Interviewer: The target is a MafI family immunity protein from Actinomycetes: MEPDYFMWVAAELRELASRLRGRLSDSAERLVEEYVSVNELGLALESLVDALAEAEQPVSADERATMLALANPMGLQDEVTRALAFCPLP

The starting binder is a nanobody, numbered sequentially along its chain: QVQLQESGGGLVQAGGSLRLSCAASGTTVSSYYMGWYRQAPGKERELVAGILPSGFTIYADSVKSRFTISRDNAKNTVYLQMNSLKPEDTAVYYCAASRATIFVPDYWGQGTQVTVSS

Predicted complex (target, then binder):
Amino acid sequence: MEPDYFMWVAAELRELASRLRGRLSDSAERLVEEYVSVNELGLALESLVDALAEAEQPVSADERATMLALANPMGLQDEVTRALAFCPLP
Amino acid sequence: QVQLQESGGGLVQAGGSLRLSCAASGTTVSSYYMGWYRQAPGKERELVAGILPSGFTIYADSVKSRFTISRDNAKNTVYLQMNSLKPEDTAVYYCAASRATIFVPDYWGQGTQVTVSS
Repeated sequence: MEPDYFMWVAAELRELASRLRGRLSDSAERLVEEYVSVNELGLALESLVDALAEAEQPVSADERATMLALANPMGLQDEVTRALAFCPLP
Repeated sequence: QVQLQESGGGLVQAGGSLRLSCAASGTTVSSYYMGWYRQAPGKERELVAGILPSGFTIYADSVKSRFTISRDNAKNTVYLQMNSLKPEDTAVYYCAASRATIFVPDYWGQGTQVTVSS
């Protein structure tokens, strides 16, 4: 499980970033991918939610559930929750 | 209500093949994170293979190149093709579905026994 865990998290982050296309600036998208490519999955998630929060982008309930599920094993629940407070529901 | 029903398990000799099926109702498999898990006696349930809504697939190292996950959206069914089976693959295999992430499945099937004899 442990080696596959990081590969699965990276895949989920890429899936999430793809779903958020158009809600992230080009530079934010590149930064998230750079972090994923070097296995900095926590920084990738933080950068993604921070970009959404700064732009006050709408984030659906399912998208929030994904972000929080990814945050939990990385200890980022508080950070993600705080960022998502700036994002309206669609 | 989402329901998952596994089938295709059984007894097979080492080196053989089995194809597991997971028929879903109450949801669309293409919009869920779908996975196959297995649990051998006395061990924790482990993720074997997963397929993301985008179609991205992932496998445990122990089954890579031998097992293939796929889905048939028209039949609302997910498959696990298991080739070159080994005795250590003996377990109850579970289908699981999640709206958010495979690490927190929302729904589980009842499981199907796979037994690989030497």

Where do they meet?

Designer: On a helical surface of the target that includes W8, A11, E12 and E15, along with A65, T66 and A69. The structures and effects I describe come from prediction, and real binding may differ.

Interviewer: Is binding enhanced by P53N, in the binder's CDR2?

Designer: No, it is predicted to be diminished. P53 rests against target E15, and the mutant has no reliable placement on the target. Proline restricts the backbone, so asparagine may loosen a useful loop shape.

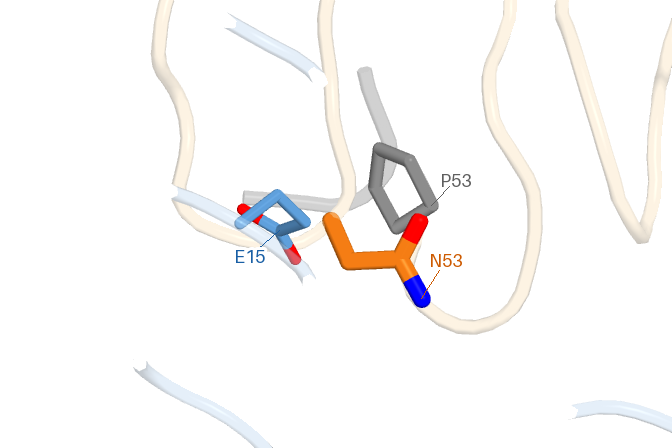
P53N near target E15, with the old side chain gray, the new one orange and the target blue. Here and below, any dashes link polar atoms that lie close in one sampled model; the text goes by what most predictions agree on, which may be fewer bonds.

Interviewer: How does T101M, in CDR3, compare with the baseline, our best design so far?

Designer: It probably underperforms by a wide margin. T101 hydrogen-bonds to target E12 and touches target A69, while the mutant yields no dependable complex. Methionine is longer and lacks the hydroxyl, and either difference could matter.

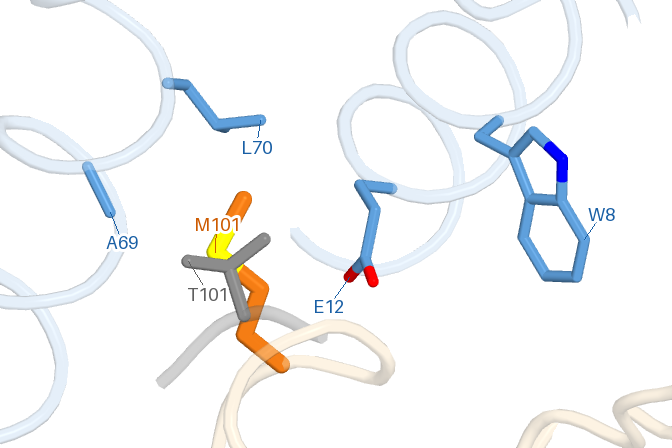
T101M with target W8, E12, A69 and L70.

Interviewer: Would Y59V, in CDR2, bind better or worse than the baseline?

Designer: Better, by prediction, so it is carried forward. The tyrosine only grazes target D4, and the smaller valine only grazes target M7 and W8. Such faint contacts don't explain the gain.

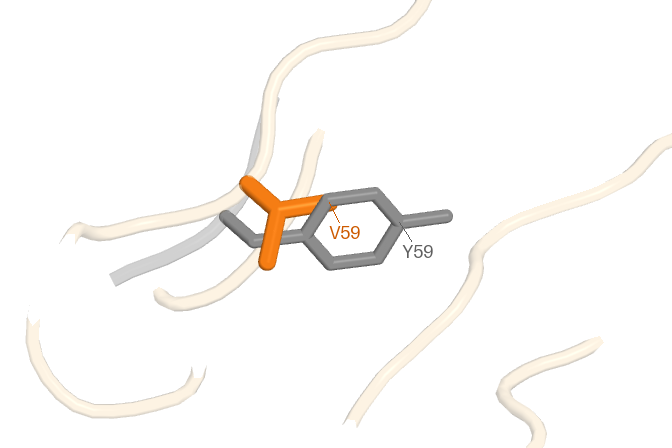
Y59V, with no target residue near enough to be drawn.

Interviewer: Can L52F, also in CDR2, be regarded as beneficial?

Designer: Yes, it is expected to help, and it joins Y59V in the baseline. Leucine lies against target A11 and E15, and phenylalanine keeps both while reaching target E12. The broad ring plausibly covers more of the helix, including the nonpolar stems of those glutamates.

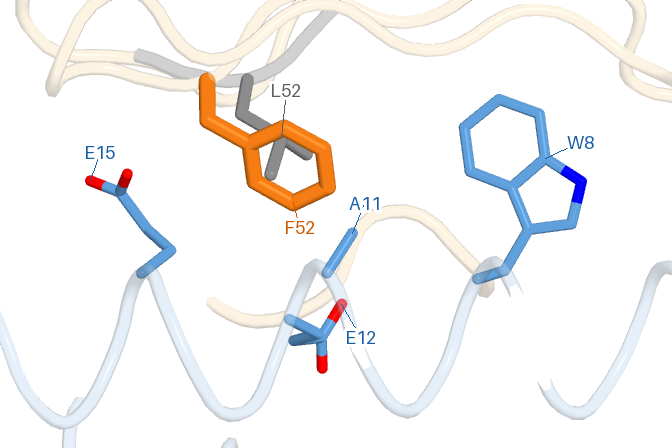
L52F with target W8, A11, E12 and E15.

Interviewer: So if I introduce I102V+F103E in CDR3, does binding go down?

Designer: Yes, predicted binding drops sharply. I102 sits against target W8 and hydrogen-bonds through its backbone to target E12, while F103 covers target Y5, W8 and V9. The mutant cannot be placed with confidence. Glutamate seems ill suited to that hydrophobic patch, but the shorter valine may share the blame.

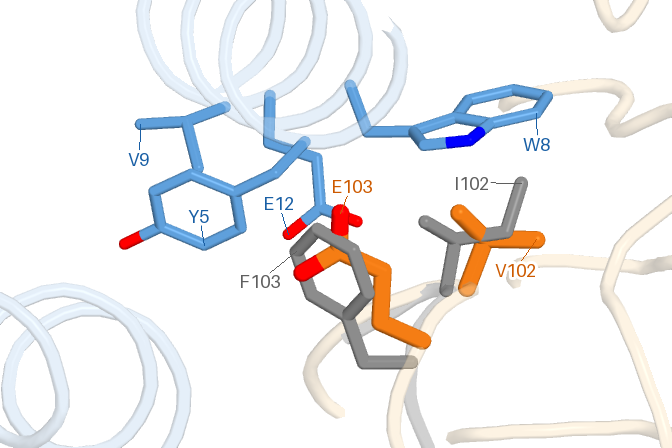
I102V+F103E with target Y5, W8, V9 and E12.

Interviewer: Is binding enhanced by I102T alone?

Designer: No, it is predicted to be greatly diminished, with no trustworthy bound arrangement. Threonine could in principle keep the backbone bond to target E12, so I suspect the problem is a smaller, polar side chain beside target W8.

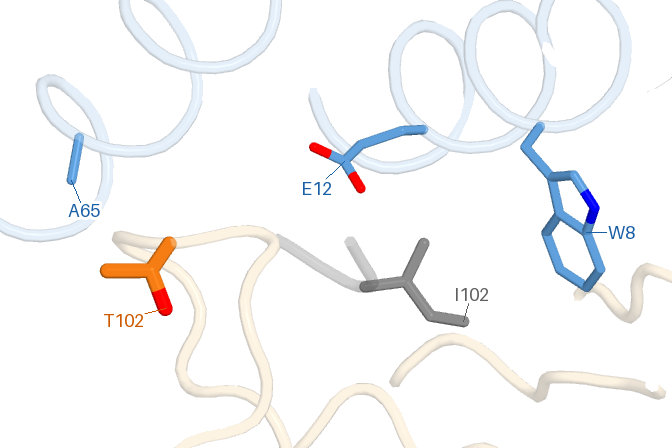
I102T laid onto the earlier design's pose, with target W8, E12 and A65.

Interviewer: Evaluate S54R, in CDR2, against the baseline.

Designer: It probably underperforms badly. S54 hydrogen-bonds to target E15 through both backbone and side chain. Arginine keeps the backbone bond, lies along target E15, S18 and R19, and bonds to S18, but the side-chain bond to E15 is gone. Binder Y33 also loses target E15, while binder F52 gains target W8. Serine's short, well-placed hydroxyl appears to be worth more than the added contacts.

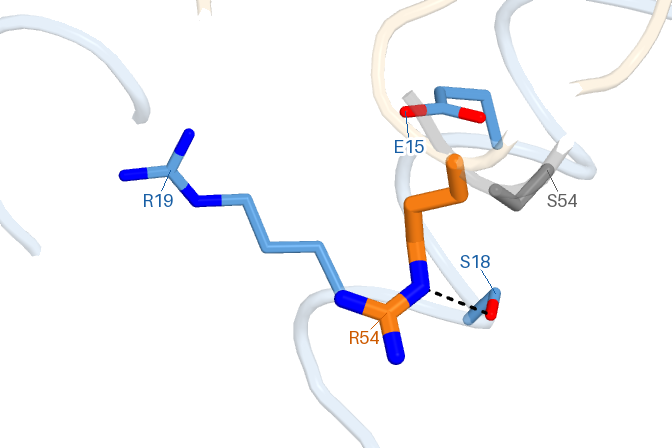
S54R with target E15, S18 and R19.

Interviewer: Would I58M+R99Q, spanning CDR2 and CDR3, bind better or worse?

Designer: Worse, as modelled. Methionine keeps isoleucine's contacts with target M7 and W8, and binder F52 picks up W8 too. However, R99 forms a salt bridge with target D62, which neutral glutamine hardly reaches. Losing that charge pair is a likely cause, though neither mutation is isolated.

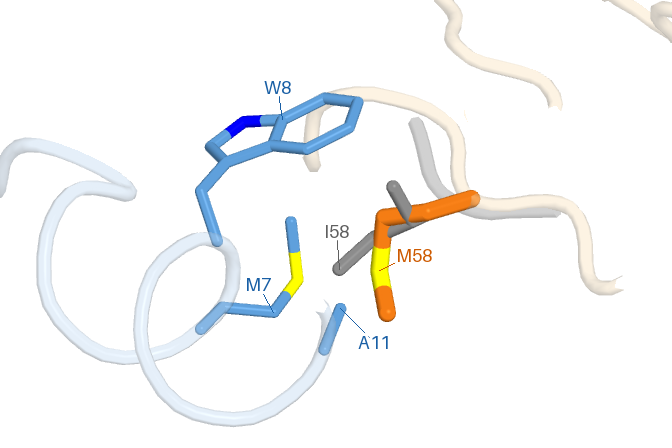
I58M with target M7, W8 and A11.

Interviewer: Can G50N+T57A, both in CDR2, be considered beneficial?

Designer: Yes, the pair is predicted to be beneficial, and both enter the baseline. Position 50 only brushes target W8, as glycine or asparagine, and position 57 has no lasting target contact either way. The contacts don't account for the improvement, and I can't credit either mutation alone.

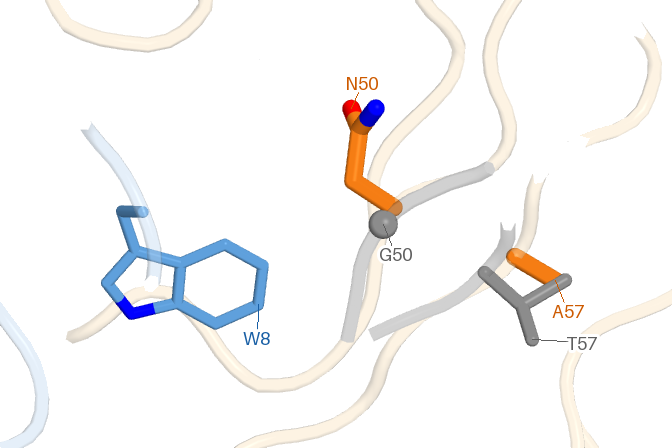
G50N+T57A with target W8.

Interviewer: If I now introduce S54K, does binding go down?

Designer: Yes, it is expected to fall steeply. Serine's hydrogen bonds to target E15 vanish, and lysine merely skims target S18. Binder Y33 loses target E12, although binder N50 settles against target W8. A positive charge near glutamate sounds attractive, but as with arginine, the long side chain seems unable to reproduce serine's geometry.

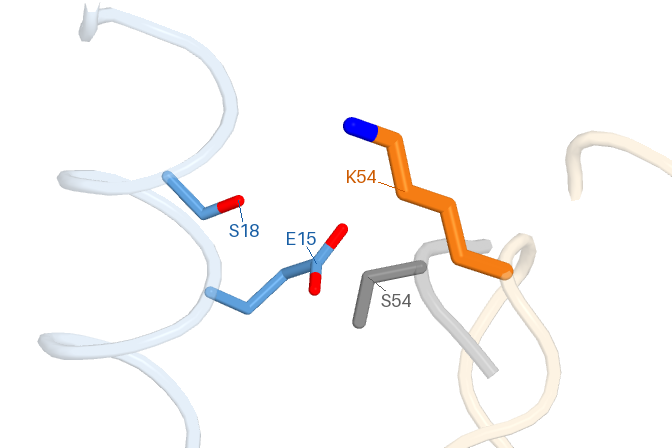
S54K with target E15 and S18.

Interviewer: Does F52Y enhance binding?

Designer: No, computed binding is much diminished. Tyrosine retains the contacts with target A11, E12 and E15 and adds a hydrogen bond to the backbone of E12. Meanwhile, binder N50 gains target W8 and binder Y33 loses target E15. Perhaps burying the hydroxyl costs more than its bond repays, or it disturbs Y33.

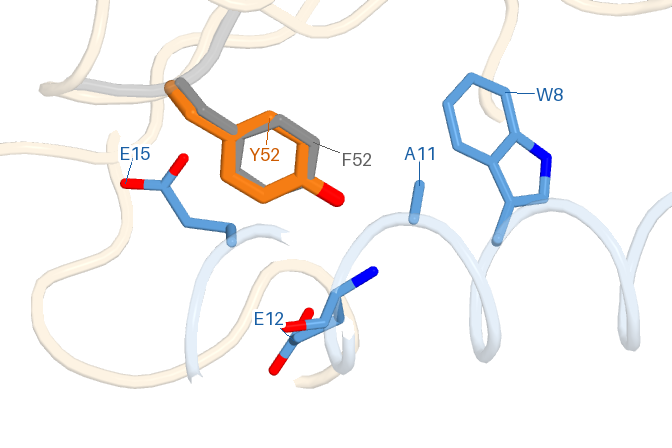
F52Y with target W8, A11, E12 and E15.

Interviewer: How does A100R, in CDR3, measure up to the baseline?

Designer: It probably falls far short. Alanine touches target A65 and makes a backbone hydrogen bond to target T66. Arginine preserves both and reaches target D62, though without a salt bridge. The contacts leave the loss unexplained, but a bulky, charged side chain may be costly to accommodate here.

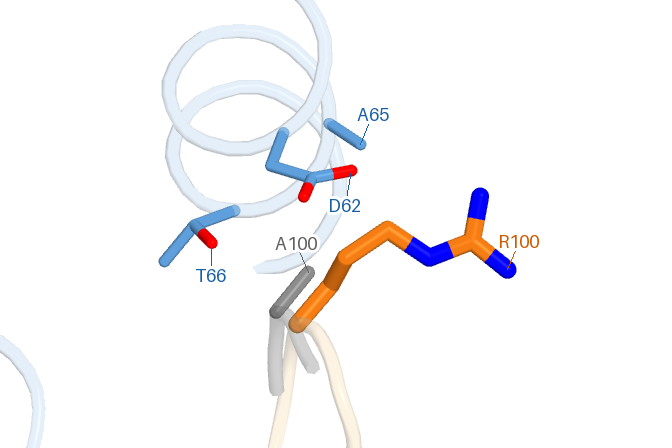
A100R with target D62, A65 and T66.

Interviewer: Would I102T bind better or worse now that the baseline includes G50N+T57A?

Designer: Far worse again, by prediction. Isoleucine still meets target W8, with its backbone bonded to target E12, and the mutant again finds no convincing position. That supports a need for hydrophobic bulk here.

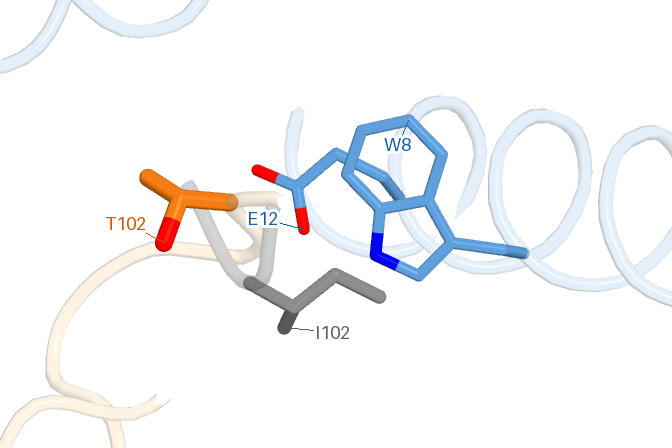
I102T with target W8 and E12.

Interviewer: Is F52L+I58G beneficial for engaging the target?

Designer: No, it is predicted to be detrimental. Returning to leucine gives up target E12. I58 lies against target M7, W8 and A11, whereas glycine keeps only a trace of contact with W8. Binder N50 gains target W8, but binder I102 loses it, and binder F103 loses target Y5. Both mutations remove nonpolar surface, so both may contribute.

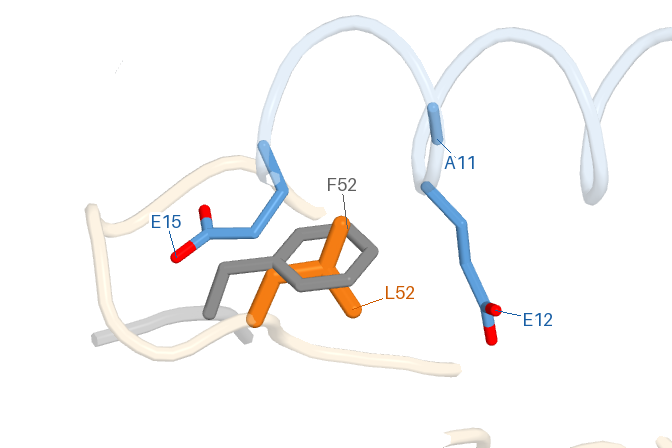
F52L with target A11, E12 and E15.

Interviewer: And if I introduce F56Y in CDR2, does binding drop?

Designer: No, it is expected to hold steady, and the baseline keeps phenylalanine. Either ring rests on target A11. The added hydroxyl presumably stays exposed to water, where it makes little difference.

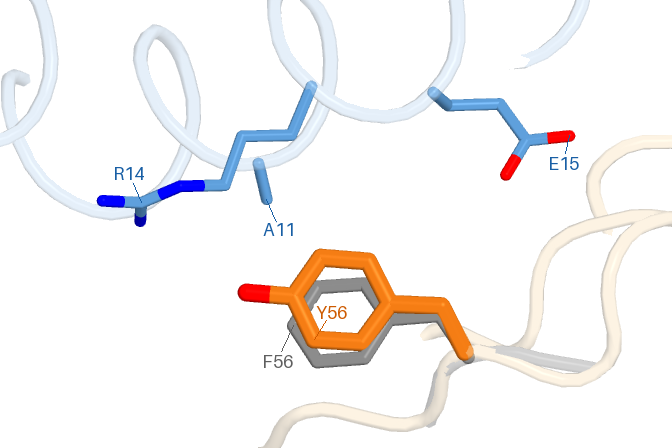
F56Y with target A11, R14 and E15.

Interviewer: Is binding enhanced in the I58K mutant?

Designer: No, it is modelled as diminished. Lysine keeps target M7 and W8 but loses target A11. Binder N50 gains target W8, and binder E44 comes near target E2, a like charge. Branched, nonpolar isoleucine probably suits this hydrophobic patch better, which also fits the mutants carrying methionine or glycine here.

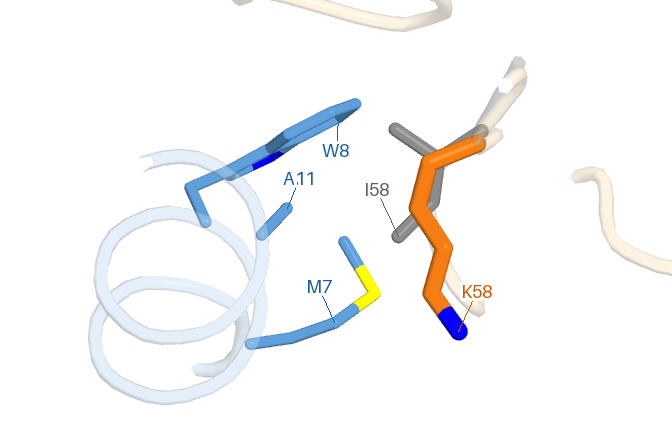
I58K with target M7, W8 and A11.

Interviewer: Evaluate Y33W+R99N, in CDR1 and CDR3.

Designer: It probably underperforms the baseline severely. Y33 leans on target E12 and E15, and R99 pairs with target D62, but the mutant gives no credible complex. The larger ring may crowd the helix, and asparagine cannot form a salt bridge. I can't separate those effects.

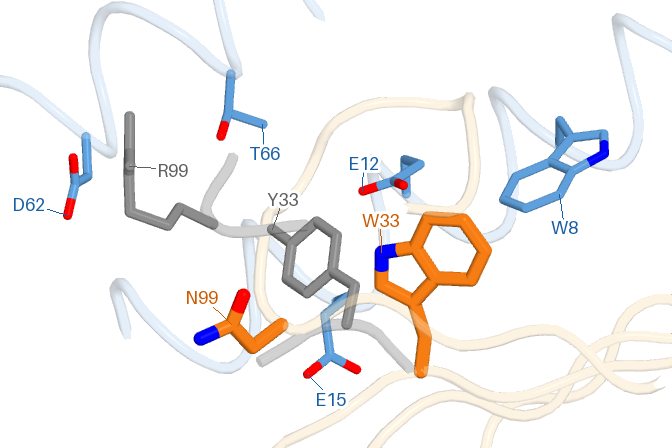
Y33W+R99N with target W8, E12, E15, D62 and T66.

Interviewer: Which design comes out best overall?

Designer: The one carrying G50N+L52F+T57A+Y59V. It has a confidently modelled interface and is predicted to bind far better than the start: QVQLQESGGGLVQAGGSLRLSCAASGTTVSSYYMGWYRQAPGKERELVANIFPSGFAIVADSVKSRFTISRDNAKNTVYLQMNSLKPEDTAVYYCAASRATIFVPDYWGQGTQVTVSS

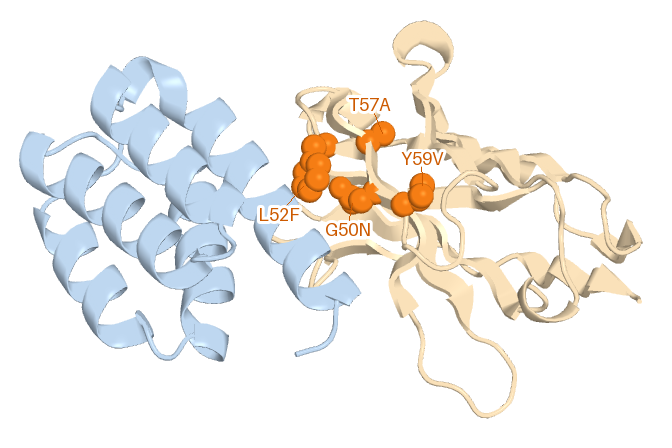
The final complex, with the target pale blue, the binder pale orange and the side chains that differ from the start as orange spheres.

Interviewer: So what does this target want from a binder?

Designer: The predictions favor hydrophobic cover around target W8, supplied by binder I58, I102 and F103, along with framework L47. Along target A11, E12 and E15, they favor aromatic rings on the binder: Y33, phenylalanine over leucine or tyrosine at 52, and either phenylalanine or tyrosine at 56.

They also favor precise polar partners for the target's acidic residues, with binder S54 at target E15, binder T101 at target E12 and, less certainly, binder R99 at target D62. The binder does best keeping P53 and a small A100. Its V59 and the N50 and A57 pair are favored for reasons the contacts don't reveal.

The changes to avoid, on these predictions, are long positive side chains at binder positions 54 and 100, and smaller or more polar replacements at 58, 102 and 103.